# Fitting a minibinder to a strand edge and a helix

A binder for this site has several kinds of chemistry to satisfy at once. The edge of a strand offers backbone hydrogen bonds, a neighboring helix mixes greasy and polar side chains, and histidines sit nearby. The target is a putative bacterial pterin-4-alpha-carbinolamine dehydratase, and the design is a 94-residue minibinder. Every structure and binding outcome here is computed from a model, not measured.

Target sequence: MSLADHKCIPCRGGVPPLPADRTQNLLQELGRGWALNAQGHLERLYTFKDFAQSLAFANKVGAVAEAEGHHPDLYVAWGKCTVEIWTHKINGLTESDFYLAAKADREFEPFRAGA

Starting binder: GKKPNKEFVIVFPQPDGNGEPVIRLDVAPEDVDAFGFTEEDEREMREDLELHENRGRGYSPRQLRRLRRASRRLFRKFRREGRRLLRRERRRRQ

Structure prediction before any mutation:
């Protein structure tokens, strides 16, 4: 069962963030393109040929976030979309952050060069 | 001359209180009108961003209600344009 097949679970707070070894295993499973930024949040830059494609991708990710009840920050500009994911209530990472990241990767497949 | 890009920021508070994600759109002048954001919408965006930036540890219930109402309207316009562009992309591939 891939990461993208898991349901995101709402965080109610009071739970610890993922331990470092679990985080590293999930990062490896996610694959290339994702990294932790300076704040420890999941982040990936996606690139496109123009603004229309970057906006279309961001809209698809937004729809997934609404369906899952778990939302990223989206930074949309001409030819690019940055997706930043973390669980605000604990100021850290949960498994749902990785599930959402994998779902965003799945939404990107139709936009890949040659797709 | 060449106009600078326009930034639109939509503050998007989550119902469960799990953060206040934002959508930041960096839009070329020729694309600005496609979204249909009015001057009133832009005023609300600026006010919402000020609330977001000045929130401290969170929002009051009044602030949350205001942000949720505004974000629903603004997000609908964002979704409409995104869907329109996605439909156009599909037709070009056929």
């Amino acid at each position: 069962m891939s990461l993208a097949d898991h349901k995101c679970i709402p965080c109610r707070g009071g739970v610890p963030p993922l331990p470092a070894d679990r985080t590293q295993n999930l990062l490896q499973e996610l694959g290339r393109g994702w990294a932790l930024n300076a704040q420890g949040h999941l982040e990936r830059l996606y690139t496109f040929k123009d603004f229309a494609q970057s906006l279309a991708f961001a809209n698809k990710v937004g729809a997934v976030a609404e369906a899952e009840g778990h939302h990223p920050d989206l930074y949309v500009a001409w030819g690019k979309c940055t997706v930043e994911i973390w669980t605000h209530k604990i100021n850290g990472l949960t498994e749902s952050d990785f599930y959402l990241a994998a779902k965003a990767d799945r939404e990107f497949e139709p936009f890949r060069a040659g797709a | 001359g060449k106009k600078p890009n326009k930034e639109f920021v939509i503050v998007f508070p989550q119902p469960d209180g799990n953060g206040e994600p934002v959508i930041r759109l960096d839009v070329a002048p020729e694309d600005v009108d496609a979204f249909g954001f009015t001057e009133e919408d832009e005023r609300e965006m600026r006010e919402d961003l000020e609330l977001h930036e000045n929130r401290g540890r969170g929002y009051s219930p009044r602030q949350l209600r205001r942000l949720r109402r505004a974000s629903r309207r603004l997000f609908r316009k964002f979704r409409r344009e995104g869907r329109r562009l996605l439909r156009r992309e599909r037709r070009r591939r056929q």

The binder's second strand pairs with target L74 and V76, while its third helix lies against the target helix carrying L55 and N59. Each trial makes replacements in the best design so far and is compared with that design.

## Trial 1: R79Q

Q: Is the R79Q variant predicted to bind the target more strongly?

A: No, it appears to bind more weakly. In the binder's third helix, arginine hydrogen-bonds to target N59 through both side chain and backbone. Glutamine keeps the backbone bond, but its side chain only rests against N59. The lost bond may explain the drop, and R79 stays.

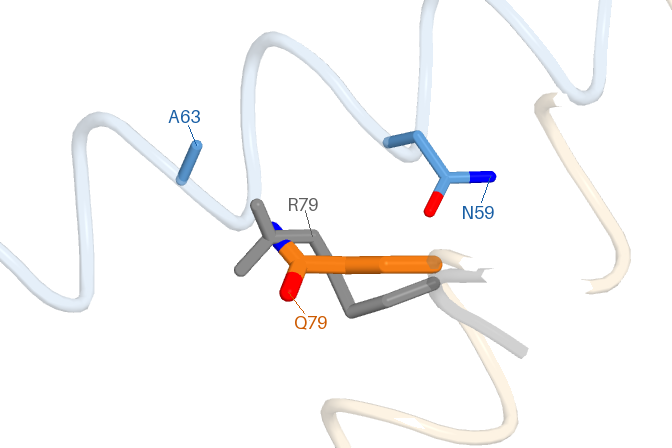
R79Q near target N59 and A63, with the old side chain gray, the new one orange and target residues blue. Throughout, dashed lines are the polar contacts of just the one model drawn; the text counts only contacts that most of the models share.

## Trial 2: P21S

Q: Up, down or flat: how does P21S affect predicted binding?

A: Up. Proline in the second strand leans on target H71, whereas serine hydrogen-bonds to the backbone of target H71 and P72. Those bonds may help, as may freeing the strand from proline's rigid ring. S21 is carried forward.

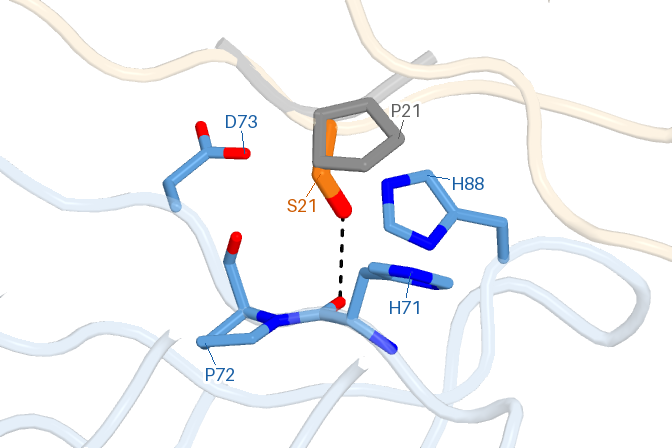
P21S with target H71, P72, D73 and H88.

## Trial 3: Q14D

Q: Is Q14D a predicted improvement or a regression?

A: Neither; it performs on par. This binder loop position loses its hydrogen bond to the backbone of target H71 but still touches target H88. The bond seems dispensable, and Q14 stays.

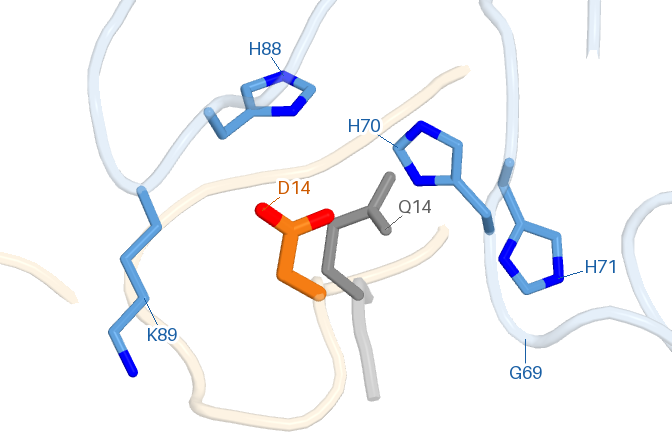
Q14D beside target G69, H71, H88 and K89.

## Trial 4: D26Y

Q: Does D26Y improve predicted binding?

A: No, it makes it worse. The second strand still pairs with target V76, but the side chain trades contact with target A77 for Y75. Contacts also shift at binder Q14 and P15, suggesting that the bulky ring disturbs how the binder sits. D26 stays.

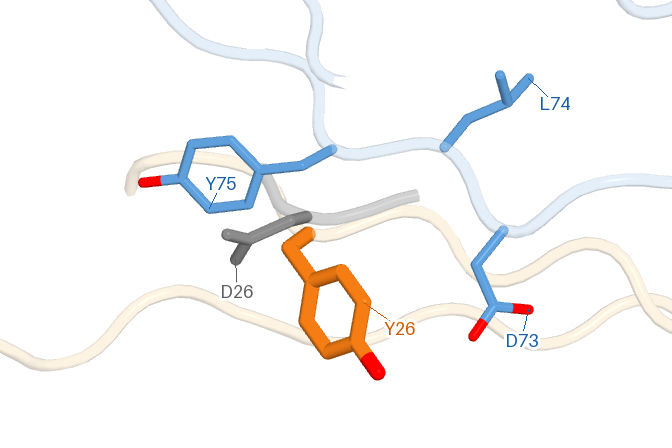
D26Y near target D73, L74 and Y75, with the old binder laid onto the new pose.

## Trial 5: F78M

Q: Where is F78M predicted to land relative to the best design so far?

A: Above it. Both side chains reach from the third helix to target L55, A58 and N59, and with methionine the backbone also hydrogen-bonds to N59. A flexible nonpolar chain may fit here more easily than a rigid ring. M78 is kept.

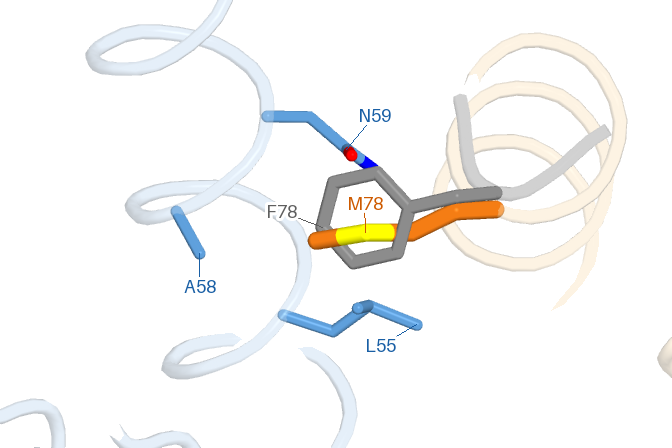
F78M against target L55, A58 and N59.

## Trial 6: M78S

Q: With M78S, is modelled binding tightened or loosened?

A: Loosened, by the look of it. Serine adds a side-chain hydrogen bond to target N59 but gives up the packing against L55, A58 and N59. It is probably too small for this space, so M78 stays.

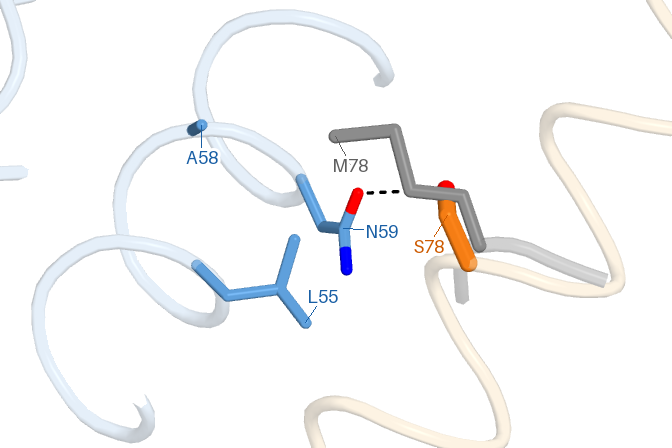
M78S with target L55, A58 and N59.

## Trial 7: L25K

Q: Is the L25K variant predicted to bind more strongly?

A: No, it appears to bind far more weakly. Leucine in the second strand sits against target V76. With lysine, the model cannot place the binder reliably, so there are no new contacts to interpret. Burying a charge in a greasy spot is a plausible cause. L25 stays.

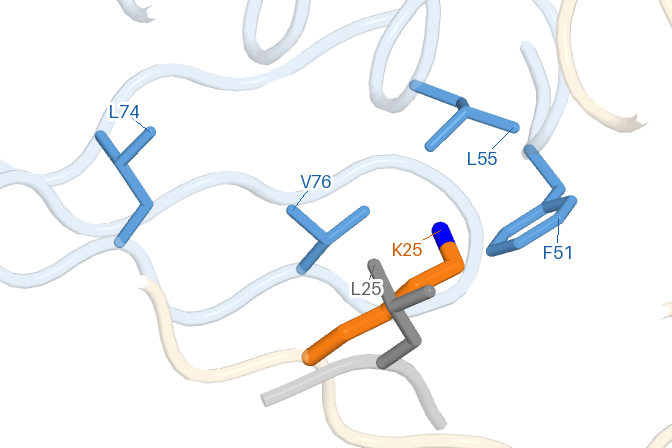
L25K near target F51, L55, L74 and V76.

## Trial 8: E81A

Q: Up, down or flat: what does E81A do to predicted binding?

A: Up, by a large margin. Both residues only graze target L55 from the third helix, so direct contacts do not explain the gain. Elsewhere, binder V27 and D31 regain contact with target F51, and binder R24 with target Y75. Removing a charge beside the nonpolar patch may help, as may alanine's preference for helices. A81 is carried forward.

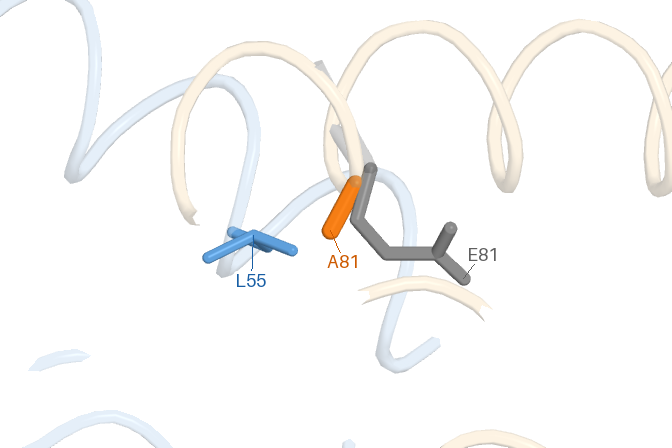
E81A beside target L55.

## Trial 9: Q14D

Q: With M78 and A81 now in the binder, is Q14D a predicted improvement or a regression?

A: Neither, once again. Glutamine touches target H71 and bonds to its backbone, while aspartate merely brushes target G69. Binder F12 picks up contact with H71, which may compensate. Q14 stays.

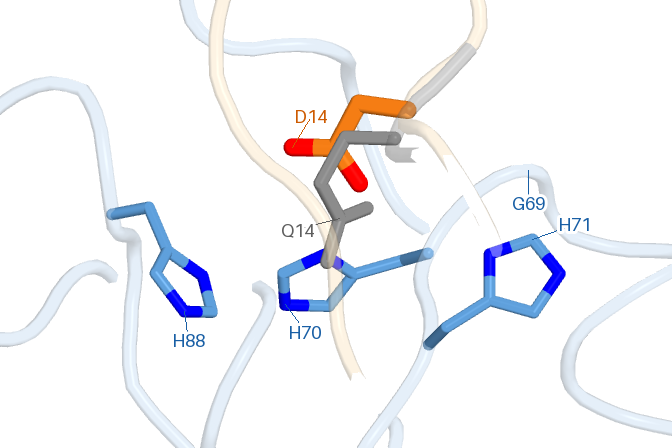
Q14D with target G69, H70, H71 and H88.

## Trial 10: V22Y

Q: Does V22Y improve computed binding?

A: No, it's roughly neutral. Tyrosine adds contact with target D73, and the backbone bonds to target D73 and L74 persist. This strand position seems to work mainly through its backbone. V22 stays.

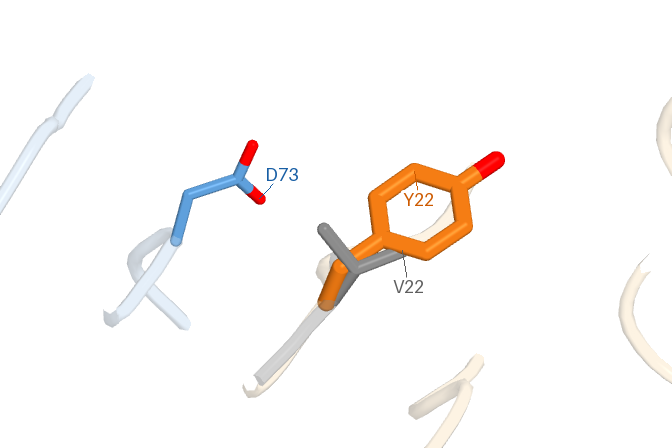
V22Y next to target D73.

## Trial 11: S21Y and M78Q

Q: Where are S21Y and M78Q together predicted to land against the best design so far?

A: On par. Tyrosine swaps serine's bonds to the target backbone for one to the H71 side chain. Glutamine still touches target L55 and adds a hydrogen bond to N59, but no longer packs against A58 or N59. The replacements could be individually neutral or could offset each other, and neither is kept.

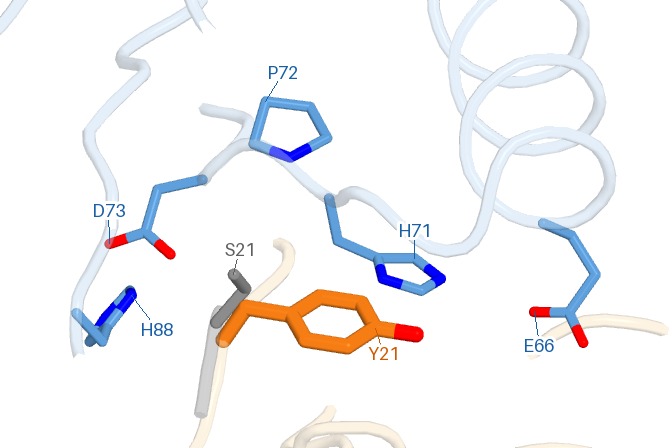
S21Y near target E66, H71, P72 and H88.

## Trial 12: S21W

Q: With S21W, is predicted binding tightened or loosened?

A: Seemingly neither. Tryptophan lies against target H71 without serine's hydrogen bonds, while binder D16 gains a salt bridge to target K89. Serine's bonds therefore look replaceable, hinting that its earlier gain comes partly from removing proline. S21 stays.

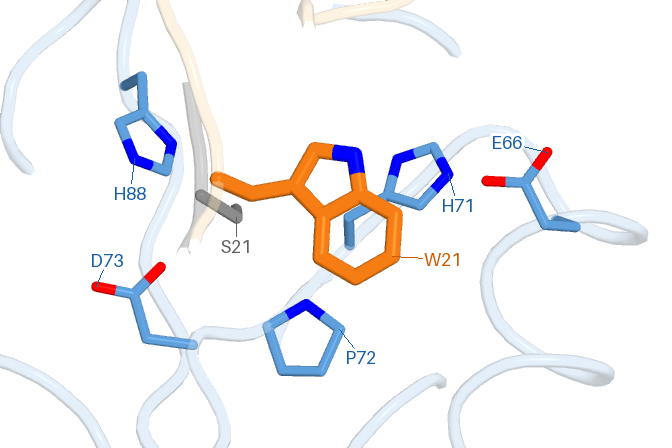
S21W with target E66, H71, P72 and H88.

## Trial 13: Q14N and M78N

Q: Is the variant with Q14N and M78N predicted to bind more strongly?

A: No, it appears comparable. Binder N14 hydrogen-bonds to target H88 instead of H71. Binder N78 keeps only the backbone bond to target N59, so methionine's packing can be lost here without a net penalty. New contacts, including binder F75 with target A63, may compensate, but the two replacements cannot be judged separately. Neither is kept.

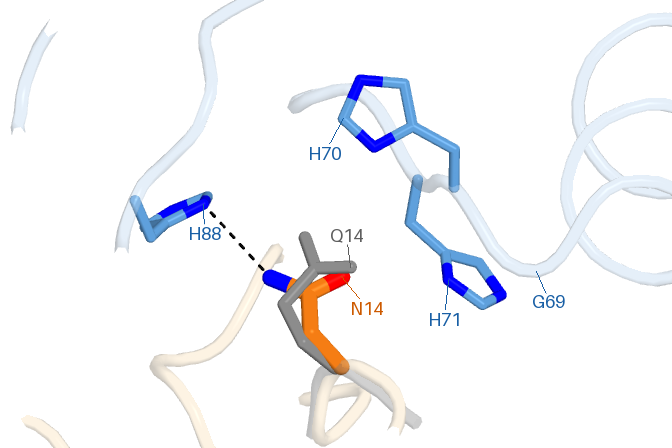
Q14N beside target G69, H70, H71 and H88.

## Trial 14: L86V

Q: Up, down or flat: how does L86V affect modelled binding?

A: Flat. Leucine in the third helix rests on target A52 and A56, which the shorter valine hardly reaches. That contact seems to contribute little. L86 stays.

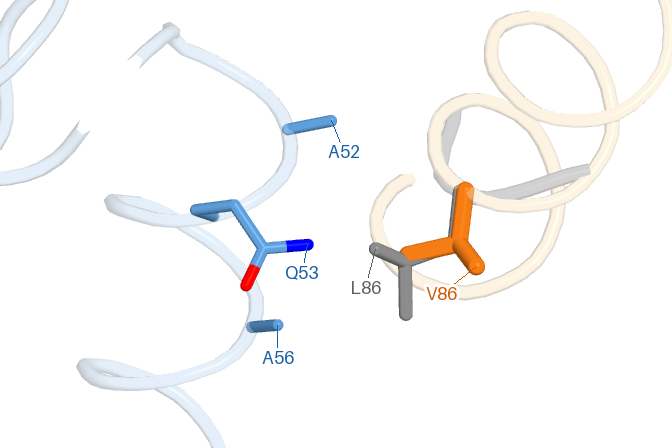
L86V near target A52, Q53 and A56.

## Trial 15: E20S and S21K

Q: Are E20S and S21K together a predicted improvement or a regression?

A: An improvement. Lysine lies along target H71, P72 and W86 and hydrogen-bonds to the backbone of H71 and W86. Its long carbon chain and amine tip plausibly suit both jobs. Next door in the strand, binder position 20 loses its backbone bond to target H88 and makes no lasting contact, while binder D16 gains a salt bridge to target K89. Neither replacement is tested alone, so the credit belongs to the pair, and both are kept.

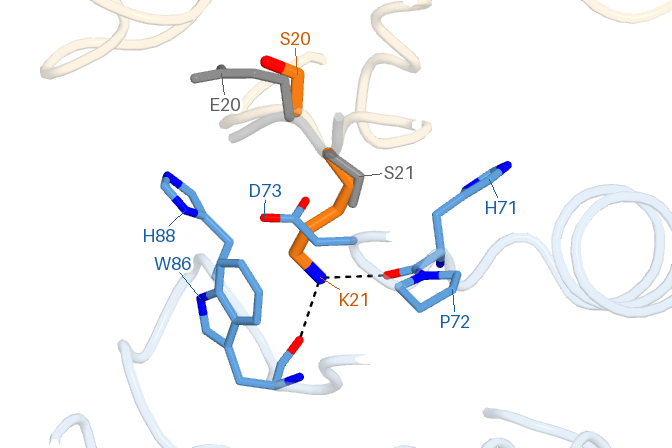
S21K and E20S with target H71, P72, W86 and H88.

## Trial 16: Q14S

Q: Does Q14S improve predicted binding?

A: No, it's roughly neutral. Glutamine by now only skims target H71, and serine makes no consistent contact, so there is apparently little to lose. Q14 stays.

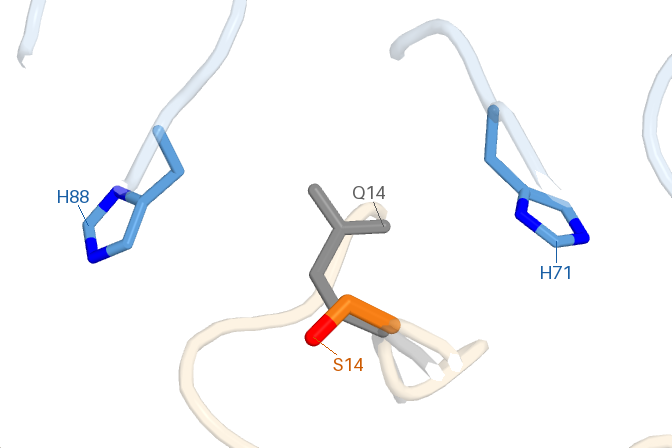
Q14S near target H71 and H88.

## The design with E20S, S21K, F78M and E81A

The best design overall comes from trial 15. It is predicted to bind far better than the start, and its interface is modelled with confidence.

Final binder: GKKPNKEFVIVFPQPDGNGSKVIRLDVAPEDVDAFGFTEEDEREMREDLELHENRGRGYSPRQLRRLRRASRRLFRKMRRAGRRLLRRERRRRQ

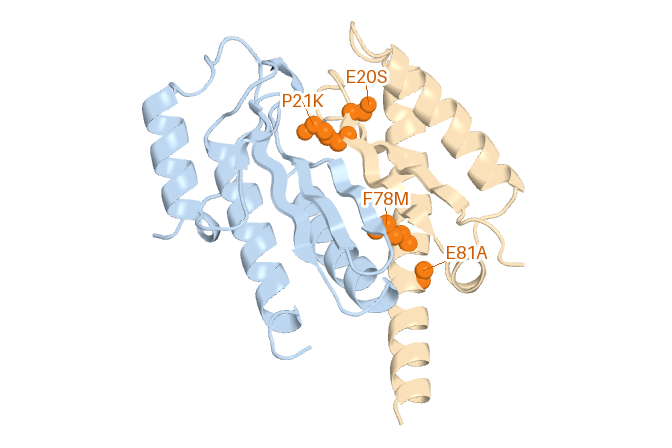
The final complex, with the target pale blue, the binder pale orange and side chains that differ from the start as orange spheres.

## What this target wants

The predictions favor a binder strand, residues 22 to 26, whose backbone pairs with target L74 and V76. Along it, they favor nonpolar leucine at 25 and compact aspartate at 26, while 22 accepts valine or tyrosine. At binder position 21, every alternative tried fares better than the proline design, and lysine reaching target H71, P72 and W86 does best, in company with serine at 20.

Against the target helix around L55 and N59, the predictions favor flexible methionine at binder position 78, arginine at 79 and especially small, uncharged alanine at 81. Amide side chains at 78 hold level, though they are tried only alongside other replacements. Binder position 14 tolerates several polar residues, and 86 tolerates a shorter nonpolar one.

The choice the predictions disfavor most sharply is lysine at binder position 25. They also argue against glutamate at 81, proline at 21, tyrosine at 26, serine at 78 and glutamine at 79.